Substitutions in a minibinder against a Caenorhabditis tropicalis FBA_2 domain-containing protein

Target, the FBA_2 domain-containing protein or a domain of it: MFACLIGKWITMETVMRIDCEEITLCETKFTGEELNRFLKHWINGGSPRLKTFYAAVGTDSTFQLFDGIENTRIEEDKDYQAKHGKYKLTFMRWYQIKRNDGVTAAVEFAFNFSRNRYFLQFVIWPDEHGNT

Starting binder, 93 residues: ERTIEVRADSDSEVEVDDDDITIRLSKGWEVQIRVLEDTDDVIRLRARVRKPDGSVRTAVLRVPPNIKLIISDAYSVYVYRDADGLHVRARVN

Predicted structure:
Amino acid sequence: MFACLIGKWITMETVMRIDCEEITLCETKFTGEELNRFLKHWINGGSPRLKTFYAAVGTDSTFQLFDGIENTRIEEDKDYQAKHGKYKLTFMRWYQIKRNDGVTAAVEFAFNFSRNRYFLQFVIWPDEHGNT
Amino acid sequence: ERTIEVRADSDSEVEVDDDDITIRLSKGWEVQIRVLEDTDDVIRLRARVRKPDGSVRTAVLRVPPNIKLIISDAYSVYVYRDADGLHVRARVN
Repeated sequence: MFACLIGKWITMETVMRIDCEEITLCETKFTGEELNRFLKHWINGGSPRLKTFYAAVGTDSTFQLFDGIENTRIEEDKDYQAKHGKYKLTFMRWYQIKRNDGVTAAVEFAFNFSRNRYFLQFVIWPDEHGNT
Repeated sequence: ERTIEVRADSDSEVEVDDDDITIRLSKGWEVQIRVLEDTDDVIRLRARVRKPDGSVRTAVLRVPPNIKLIISDAYSVYVYRDADGLHVRARVN
């Protein structure tokens, strides 16, 4: 199941209560602080079915995004084809973060010229050592 | 005053002149990037995308260490910095 929410009024608190696999928010204006809260929520086991989070952000700065979050820069070409939203998320250099149970996610900022907006791209990868 | 490395897929043409980077992608897409500021803390650039129909979109962007520019469904441009300098890579998606 996915959620494609068009309301620019949706709050980060509401987002954290959505229990689905794919979240796409094209008109939001989340701050770095709000996105930091989302990442911490996920690290602590929130949004347990989430696979992708693609959301418009209201800032051109990542200053607060990883405040209090350990992360690693990864350089590897990877693509994720969204199941329900019919879009592809591409990554080349991303920040890897880990949920408390060891599940990894890729985080990358993008600027989308068609929408004239910054977006956060968030994708959960399978364990790379479990290749098959 | 800085090292700028630009990479693109083999069908693309790249031109670098000081802080101006032009990437001519296939099918009439063009990306122009001018580096406005490049410090240890921030990269600021002006990016201009010209579509095949001639229409243009321009943005001035801040890039703390890196950013992906989504040009269209078919093309992305990555901008990042490392110890070797500033890197720009155009990619067919």

Binding has not been measured; all structures and effects described here are computational predictions.

(1) Ile71Asp/Ser76Phe is expected to reduce affinity sharply. In the starting binder, strand residue Ile71 rests against target Phe113, and Ser76 only grazes target Thr90. The mutant has no reliable docked position. A carboxylate beside an aromatic ring is a plausible cause, although the bulky Phe76 may contribute. Neither substitution is kept.

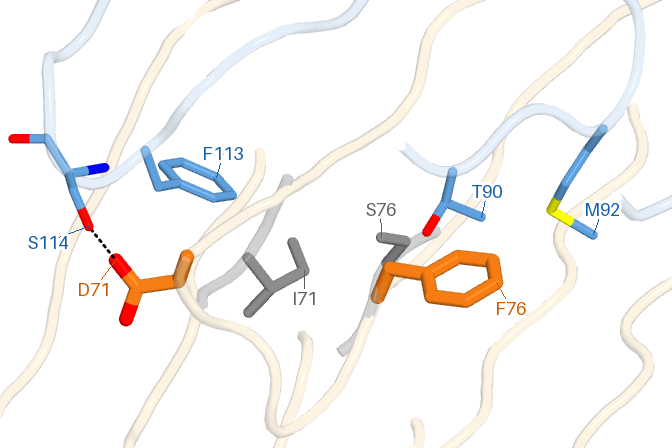
Ile71Asp/Ser76Phe near target Thr90, Met92, Phe113 and Ser114, with old side chains in gray, new ones in orange and target residues in blue. Each close-up shows one of several predicted models, with close polar atoms joined by dashes; the text follows the consensus of the predictions, so the two can differ.

(2) Asn66Gln/Tyr80Phe leaves predicted affinity about the same. The longer Gln66 gives up a hydrogen bond to target Arg73, keeps one to the backbone of target Arg93 and adds contact with that side chain. Phe80 retains the contact of Tyr80 with target Arg93 but loses target Met92. Gains and losses may cancel, and the starting binder remains the best design so far.

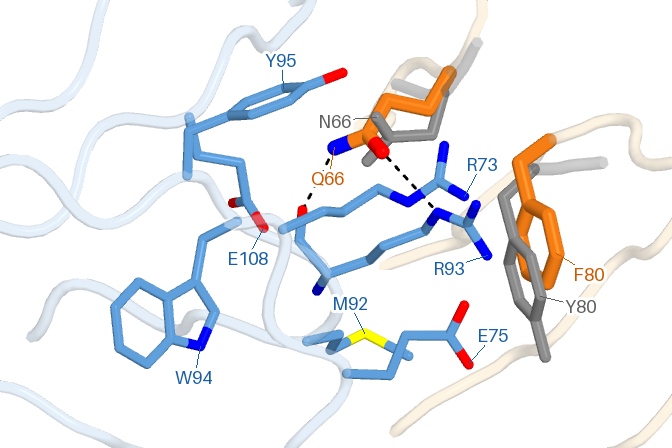
Asn66Gln/Tyr80Phe with target Arg73, Met92 and Arg93.

(3) With Ala47Met/Val49Met, predicted affinity decreases steeply. Both strand positions still touch target Phe113, but binder Ala59 loses that ring, and binder Arg62 and Ile67 lose target Asp60 and Tyr118, respectively. Two long side chains probably crowd a site that smaller ones already fill. The mutant is discarded.

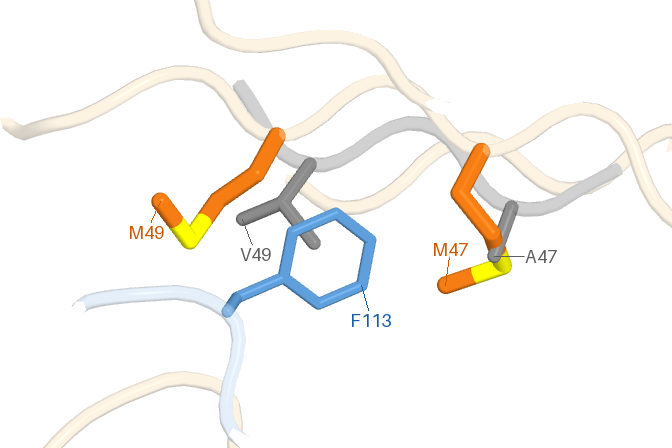
Ala47Met/Val49Met beside target Phe113.

(4) Leu61Ile/Ile71Val is expected to reduce affinity. Leu61 contacts target Phe111, and Ile61 extends this to target Phe113 and Tyr118. Val71, one carbon shorter than isoleucine, scarcely reaches target Phe113. The loss at position 71 may outweigh the gain at 61, and neither is retained.

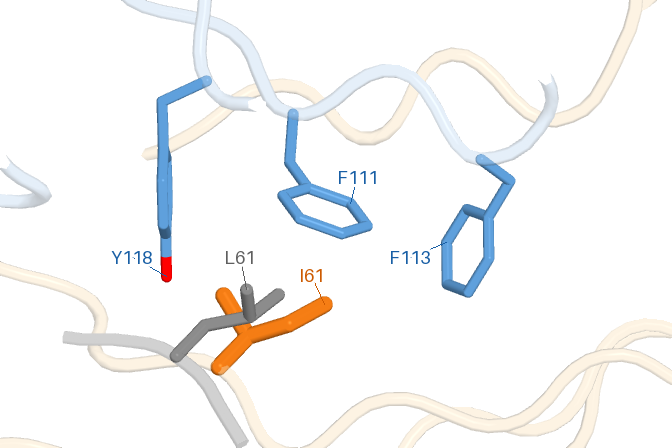
Leu61Ile with target Phe111, Phe113 and Tyr118.

(5) Ile67Val/Ile70Met lowers predicted affinity. Both residues lie on the binder strand that pairs with the target's backbone. Ile67 fits against target Phe109, Ala110 and Tyr118, whereas Val67 makes no lasting contact. Met70 preserves the backbone hydrogen bonds and adds packing on target Phe111, so the shortened residue 67 is the likelier cause. The pair is dropped.

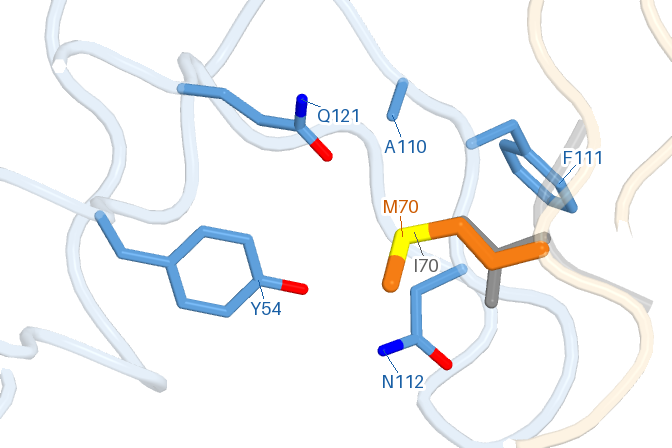
Ile70Met with target Ala110, Phe111 and Asn112.

(6) For Arg57Leu/Ile71Lys, a large decrease in affinity is predicted, and no dependable complex emerges. Binder Arg57 hydrogen bonds to the backbone of target Phe113 and Ser114, which a leucine side chain cannot do. Lys71 replaces a hydrophobic partner of target Phe113 with a charged one, as in mutant 1. Either change could be responsible, and neither is kept.

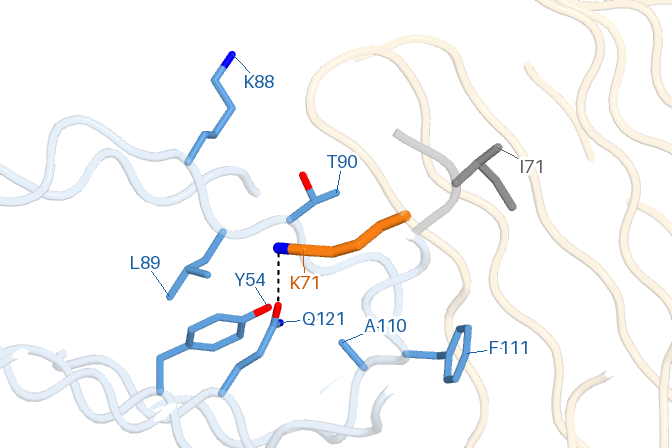
Ile71Lys with target Tyr54, Thr90, Ala110 and Phe111.

(7) Predicted affinity decreases with Arg62Trp/Leu69Met. Trp62 keeps the backbone hydrogen bond to target Tyr118 but loses the contact with target Asp60, an acid better matched by arginine. Leu69 lies against target Phe113, while Met69 only brushes target Phe111. Binder Lys68 also loses its backbone pairing with target Phe109, suggesting a disturbed strand. The starting binder is retained.

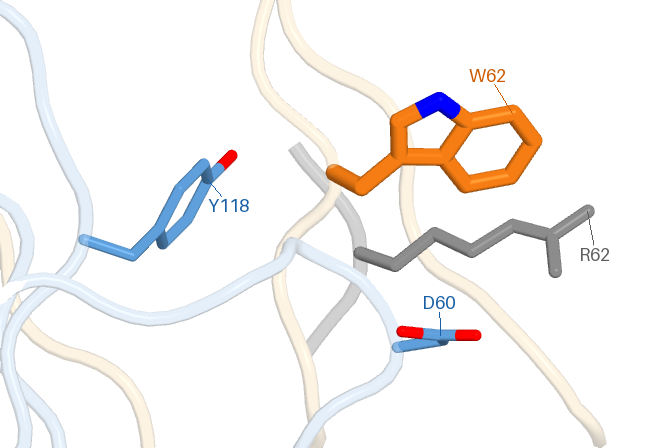
Arg62Trp with target Asp60 and Tyr118.

(8) Lys68Glu/Arg91Glu is expected to reduce affinity greatly. Binder Lys68 hydrogen bonds to target Thr90 and Gln121 and pairs through its backbone with target Phe109 and Phe111. Binder Arg91 forms a salt bridge with target Asp79. With both charges reversed, the binder cannot be placed with confidence, possibly because target Asp79 and Glu108 repel it. The mutant is set aside.

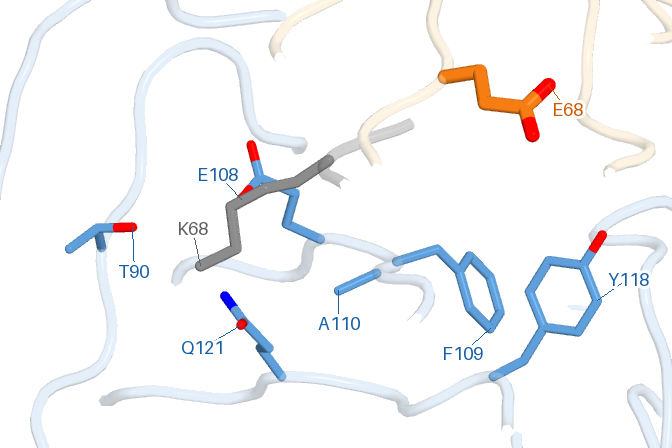
Lys68Glu, overlaid on the earlier design's pose, with target Thr90, Glu108 and Gln121.

(9) Ala47Glu/Leu69Phe causes a large drop in predicted affinity. Both original side chains touch target Phe113, and the mutant has no well-defined binding mode. Charge at 47 and a rigid ring at 69 could each disrupt the close packing there. Neither is carried forward.

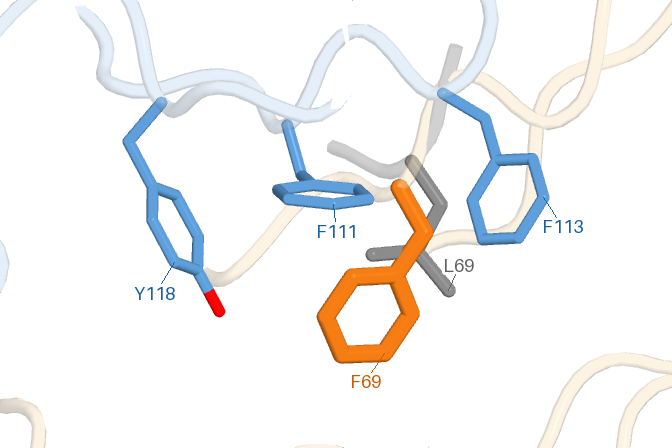
Leu69Phe with target Phe111, Phe113 and Tyr118.

(10) Pro65Glu/Asn66Gln is expected to enhance affinity. Loop residue Pro65 hardly meets target Arg73 and Tyr95, whereas Glu65 forms a salt bridge with the first and a hydrogen bond with the second. Gln66 again trades target Arg73 for closer contact with target Arg93, and also packs against target Tyr95. Since mutant 2 contains Gln66 without a net gain, Glu65 probably matters, though it is not tested alone. This becomes the best design so far.

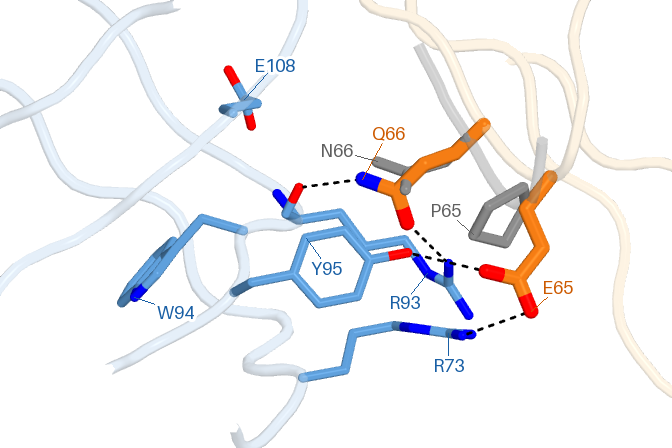
Pro65Glu/Asn66Gln with target Arg73, Arg93 and Tyr95.

(11) Ile67Thr/Leu69Phe reduces predicted affinity severely. The smaller, polar Thr67 keeps only target Tyr118, losing target Phe109 and Ala110. Phe69 still touches target Phe113, but the intervening binder Lys68 loses its backbone pairing with target Phe109, as in mutant 7. The strand seems to fit better with its original aliphatic residues, and mutant 10 stands.

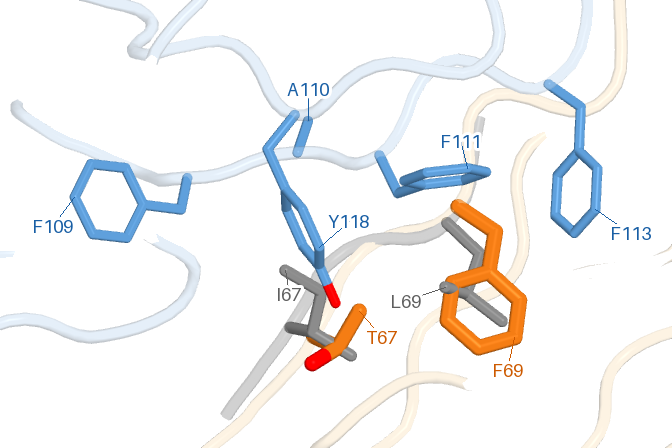
Ile67Thr/Leu69Phe with target Phe109, Ala110, Phe113 and Tyr118.

(12) Val49Ile/Leu61Ile has little effect on predicted affinity. Ile49 meets target Phe113 as valine does, and Ile61 again adds target Phe113 and Tyr118 to its contact with target Phe111. These conservative changes appear tolerated, which points toward Val71 as the liability in mutant 4. They are not adopted.

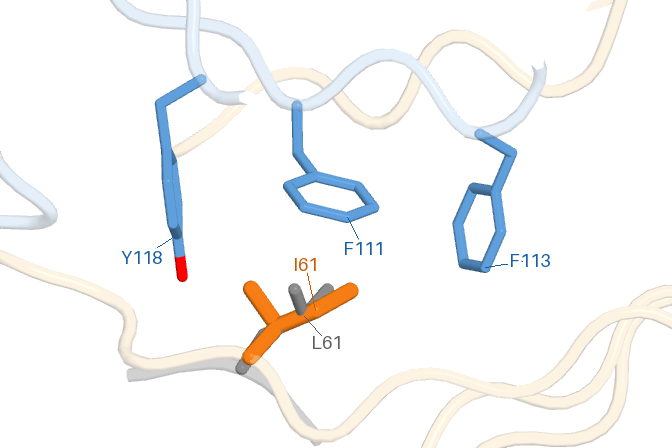
Leu61Ile among target Phe111, Phe113 and Tyr118.

(13) Arg89Gln/Arg91Ser is expected to reduce affinity. These binder strand arginines form salt bridges with target Asp77 and Asp79, respectively, and the neutral replacements lose both. Binder Lys68 also loses its hydrogen bond to target Gln121, while binder Tyr78 gains one to target Glu108. As in mutant 8, this acidic patch seems to prefer positive partners. The arginines stay.

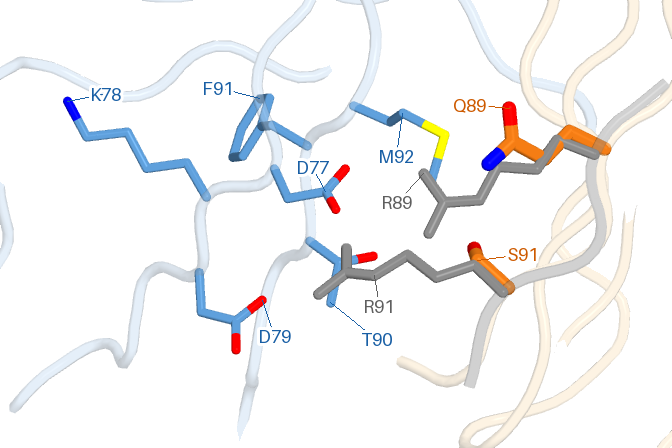
Arg89Gln/Arg91Ser with target Asp77, Asp79 and Met92.

(14) A decrease in affinity is predicted for Leu45Tyr/Ile71Val. Strand position 45 has no persistent target contact with either residue, while Val71 again largely withdraws from target Phe113. The parallel with mutant 4 implicates valine, although Tyr45 could affect the binder's fold. Both are rejected.

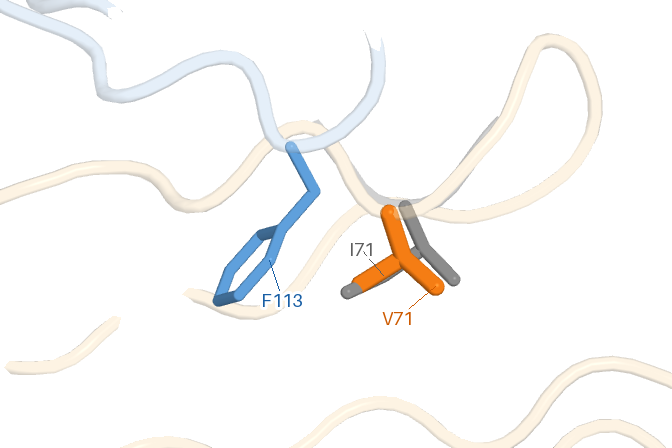
Ile71Val beside target Phe113.

(15) Thr22Val/Asn93His leaves predicted affinity essentially unchanged. Strand position 22 makes no stable contact before or after. At the binder's C-terminus, His93 keeps the contact with target Thr90 and adds a backbone hydrogen bond to target Lys88, with no evident benefit. Mutant 10 remains the best design so far.

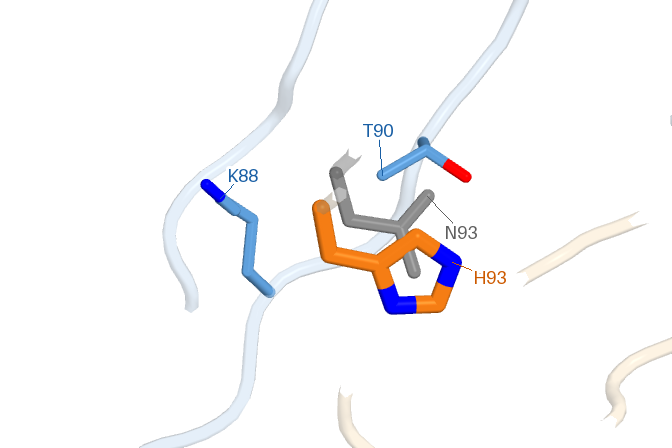
Asn93His with target Lys88 and Thr90.

(16) Predicted affinity increases with Ser76Glu/Tyr80Trp. Both lie on one binder strand. Glu76 packs against and hydrogen bonds to target Thr90, which serine scarcely reaches. Trp80 keeps target Met92 and Arg93 but loses the hydrogen bond Tyr80 makes to target Glu75 in mutant 10. Binder Tyr78 also loses its hydrogen bonds to the backbone of target Thr90 and Met92. Better packing may compensate, but neither substitution is isolated. Both enter the best design so far.

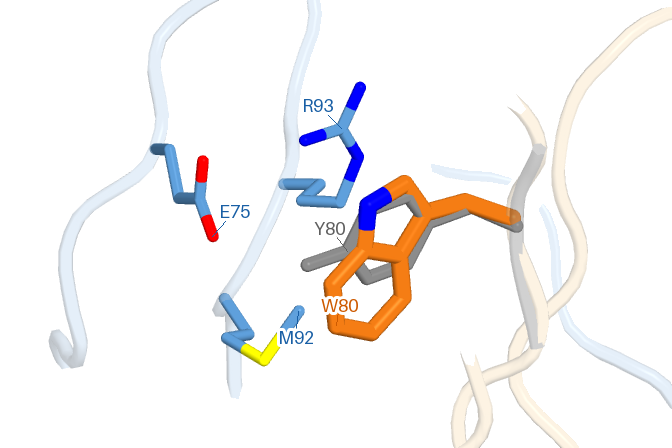
Tyr80Trp with target Glu75, Met92 and Arg93.

(17) Asp41Asn/Glu76Leu is expected to enhance affinity. Loop residue Asn41 lightly touches target Phe63, where aspartate has no lasting contact. Leu76 packs against target Thr90 without the hydrogen bond of glutamate, and binder Lys68 loses a hydrogen bond to that threonine. Meanwhile, binder Tyr78 gains hydrogen bonds to target Glu108 and the Met92 backbone, and binder Arg91 gains a salt bridge to target Asp77. Removing two negative charges may suit the target's acidic patches. This mutant is now the best design so far.

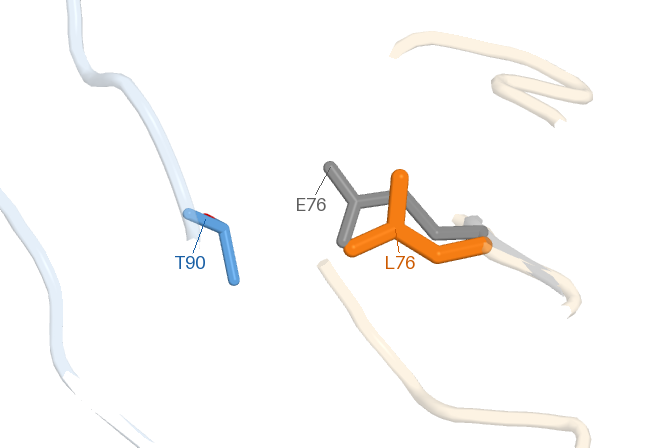
Glu76Leu beside target Thr90.

(18) With Val49Lys/Glu65Trp, predicted affinity decreases. Lys49 still touches target Phe113 but brings charge to a hydrophobic site. Trp65 packs against target Phe66 and Tyr95 and keeps a hydrogen bond to the latter, yet forfeits the salt bridge with target Arg73. Either could explain the decline, and neither is kept.

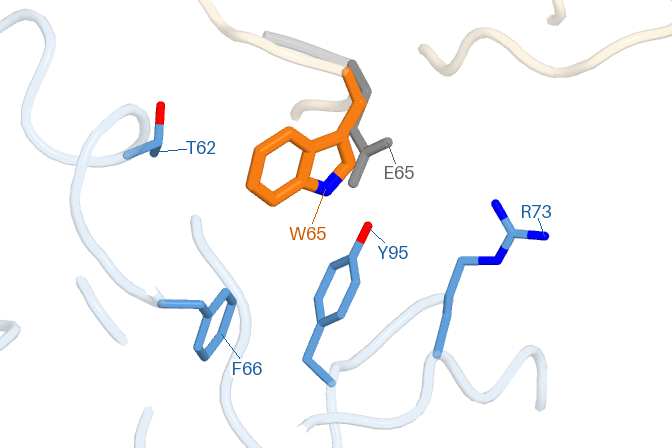
Glu65Trp with target Phe66, Arg73 and Tyr95.

The best design overall is mutant 17, which carries Asp41Asn/Pro65Glu/Asn66Gln/Ser76Leu/Tyr80Trp relative to the start. Its interface is modelled with confidence, and its predicted affinity is much higher than that of the starting binder.

Final binder: ERTIEVRADSDSEVEVDDDDITIRLSKGWEVQIRVLEDTDNVIRLRARVRKPDGSVRTAVLRVPEQIKLIISDAYLVYVWRDADGLHVRARVN

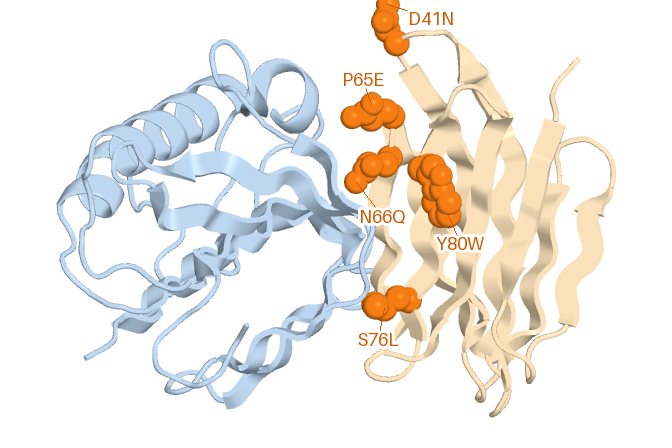
The final complex, with the target in pale blue, the binder in pale orange and side chains that differ from the start as orange spheres.

The predictions favor a binder that pairs its backbone, through residues 68 and 70, with target Phe109, Phe111 and Phe113, and surrounds that stretch with closely fitted aliphatic side chains. Binder Ile67 covers target Phe109, Ala110 and Tyr118, while binder Ala47, Val49, Ala59, Leu69 and Ile71 enclose target Phe113. Isoleucine appears acceptable at 49 and 61.

Around this core, the predictions favor complementary polar groups: binder Glu65 for target Arg73 and Tyr95, Gln66 for target Arg93, Arg62 for target Asp60, Lys68 for target Glu108 and Gln121, and Arg89 and Arg91 for the acidic patch at target Asp77 and Asp79. Binder Leu76, Tyr78 and Trp80 supply packing along target Thr90, Met92 and Arg93.

They disfavor shortening binder Ile67 or Ile71, replacing Leu69 with methionine or phenylalanine, placing charge or much extra bulk around target Phe113, and removing the binder's basic residues. Because every mutant combines two substitutions, these preferences for individual positions remain inferences.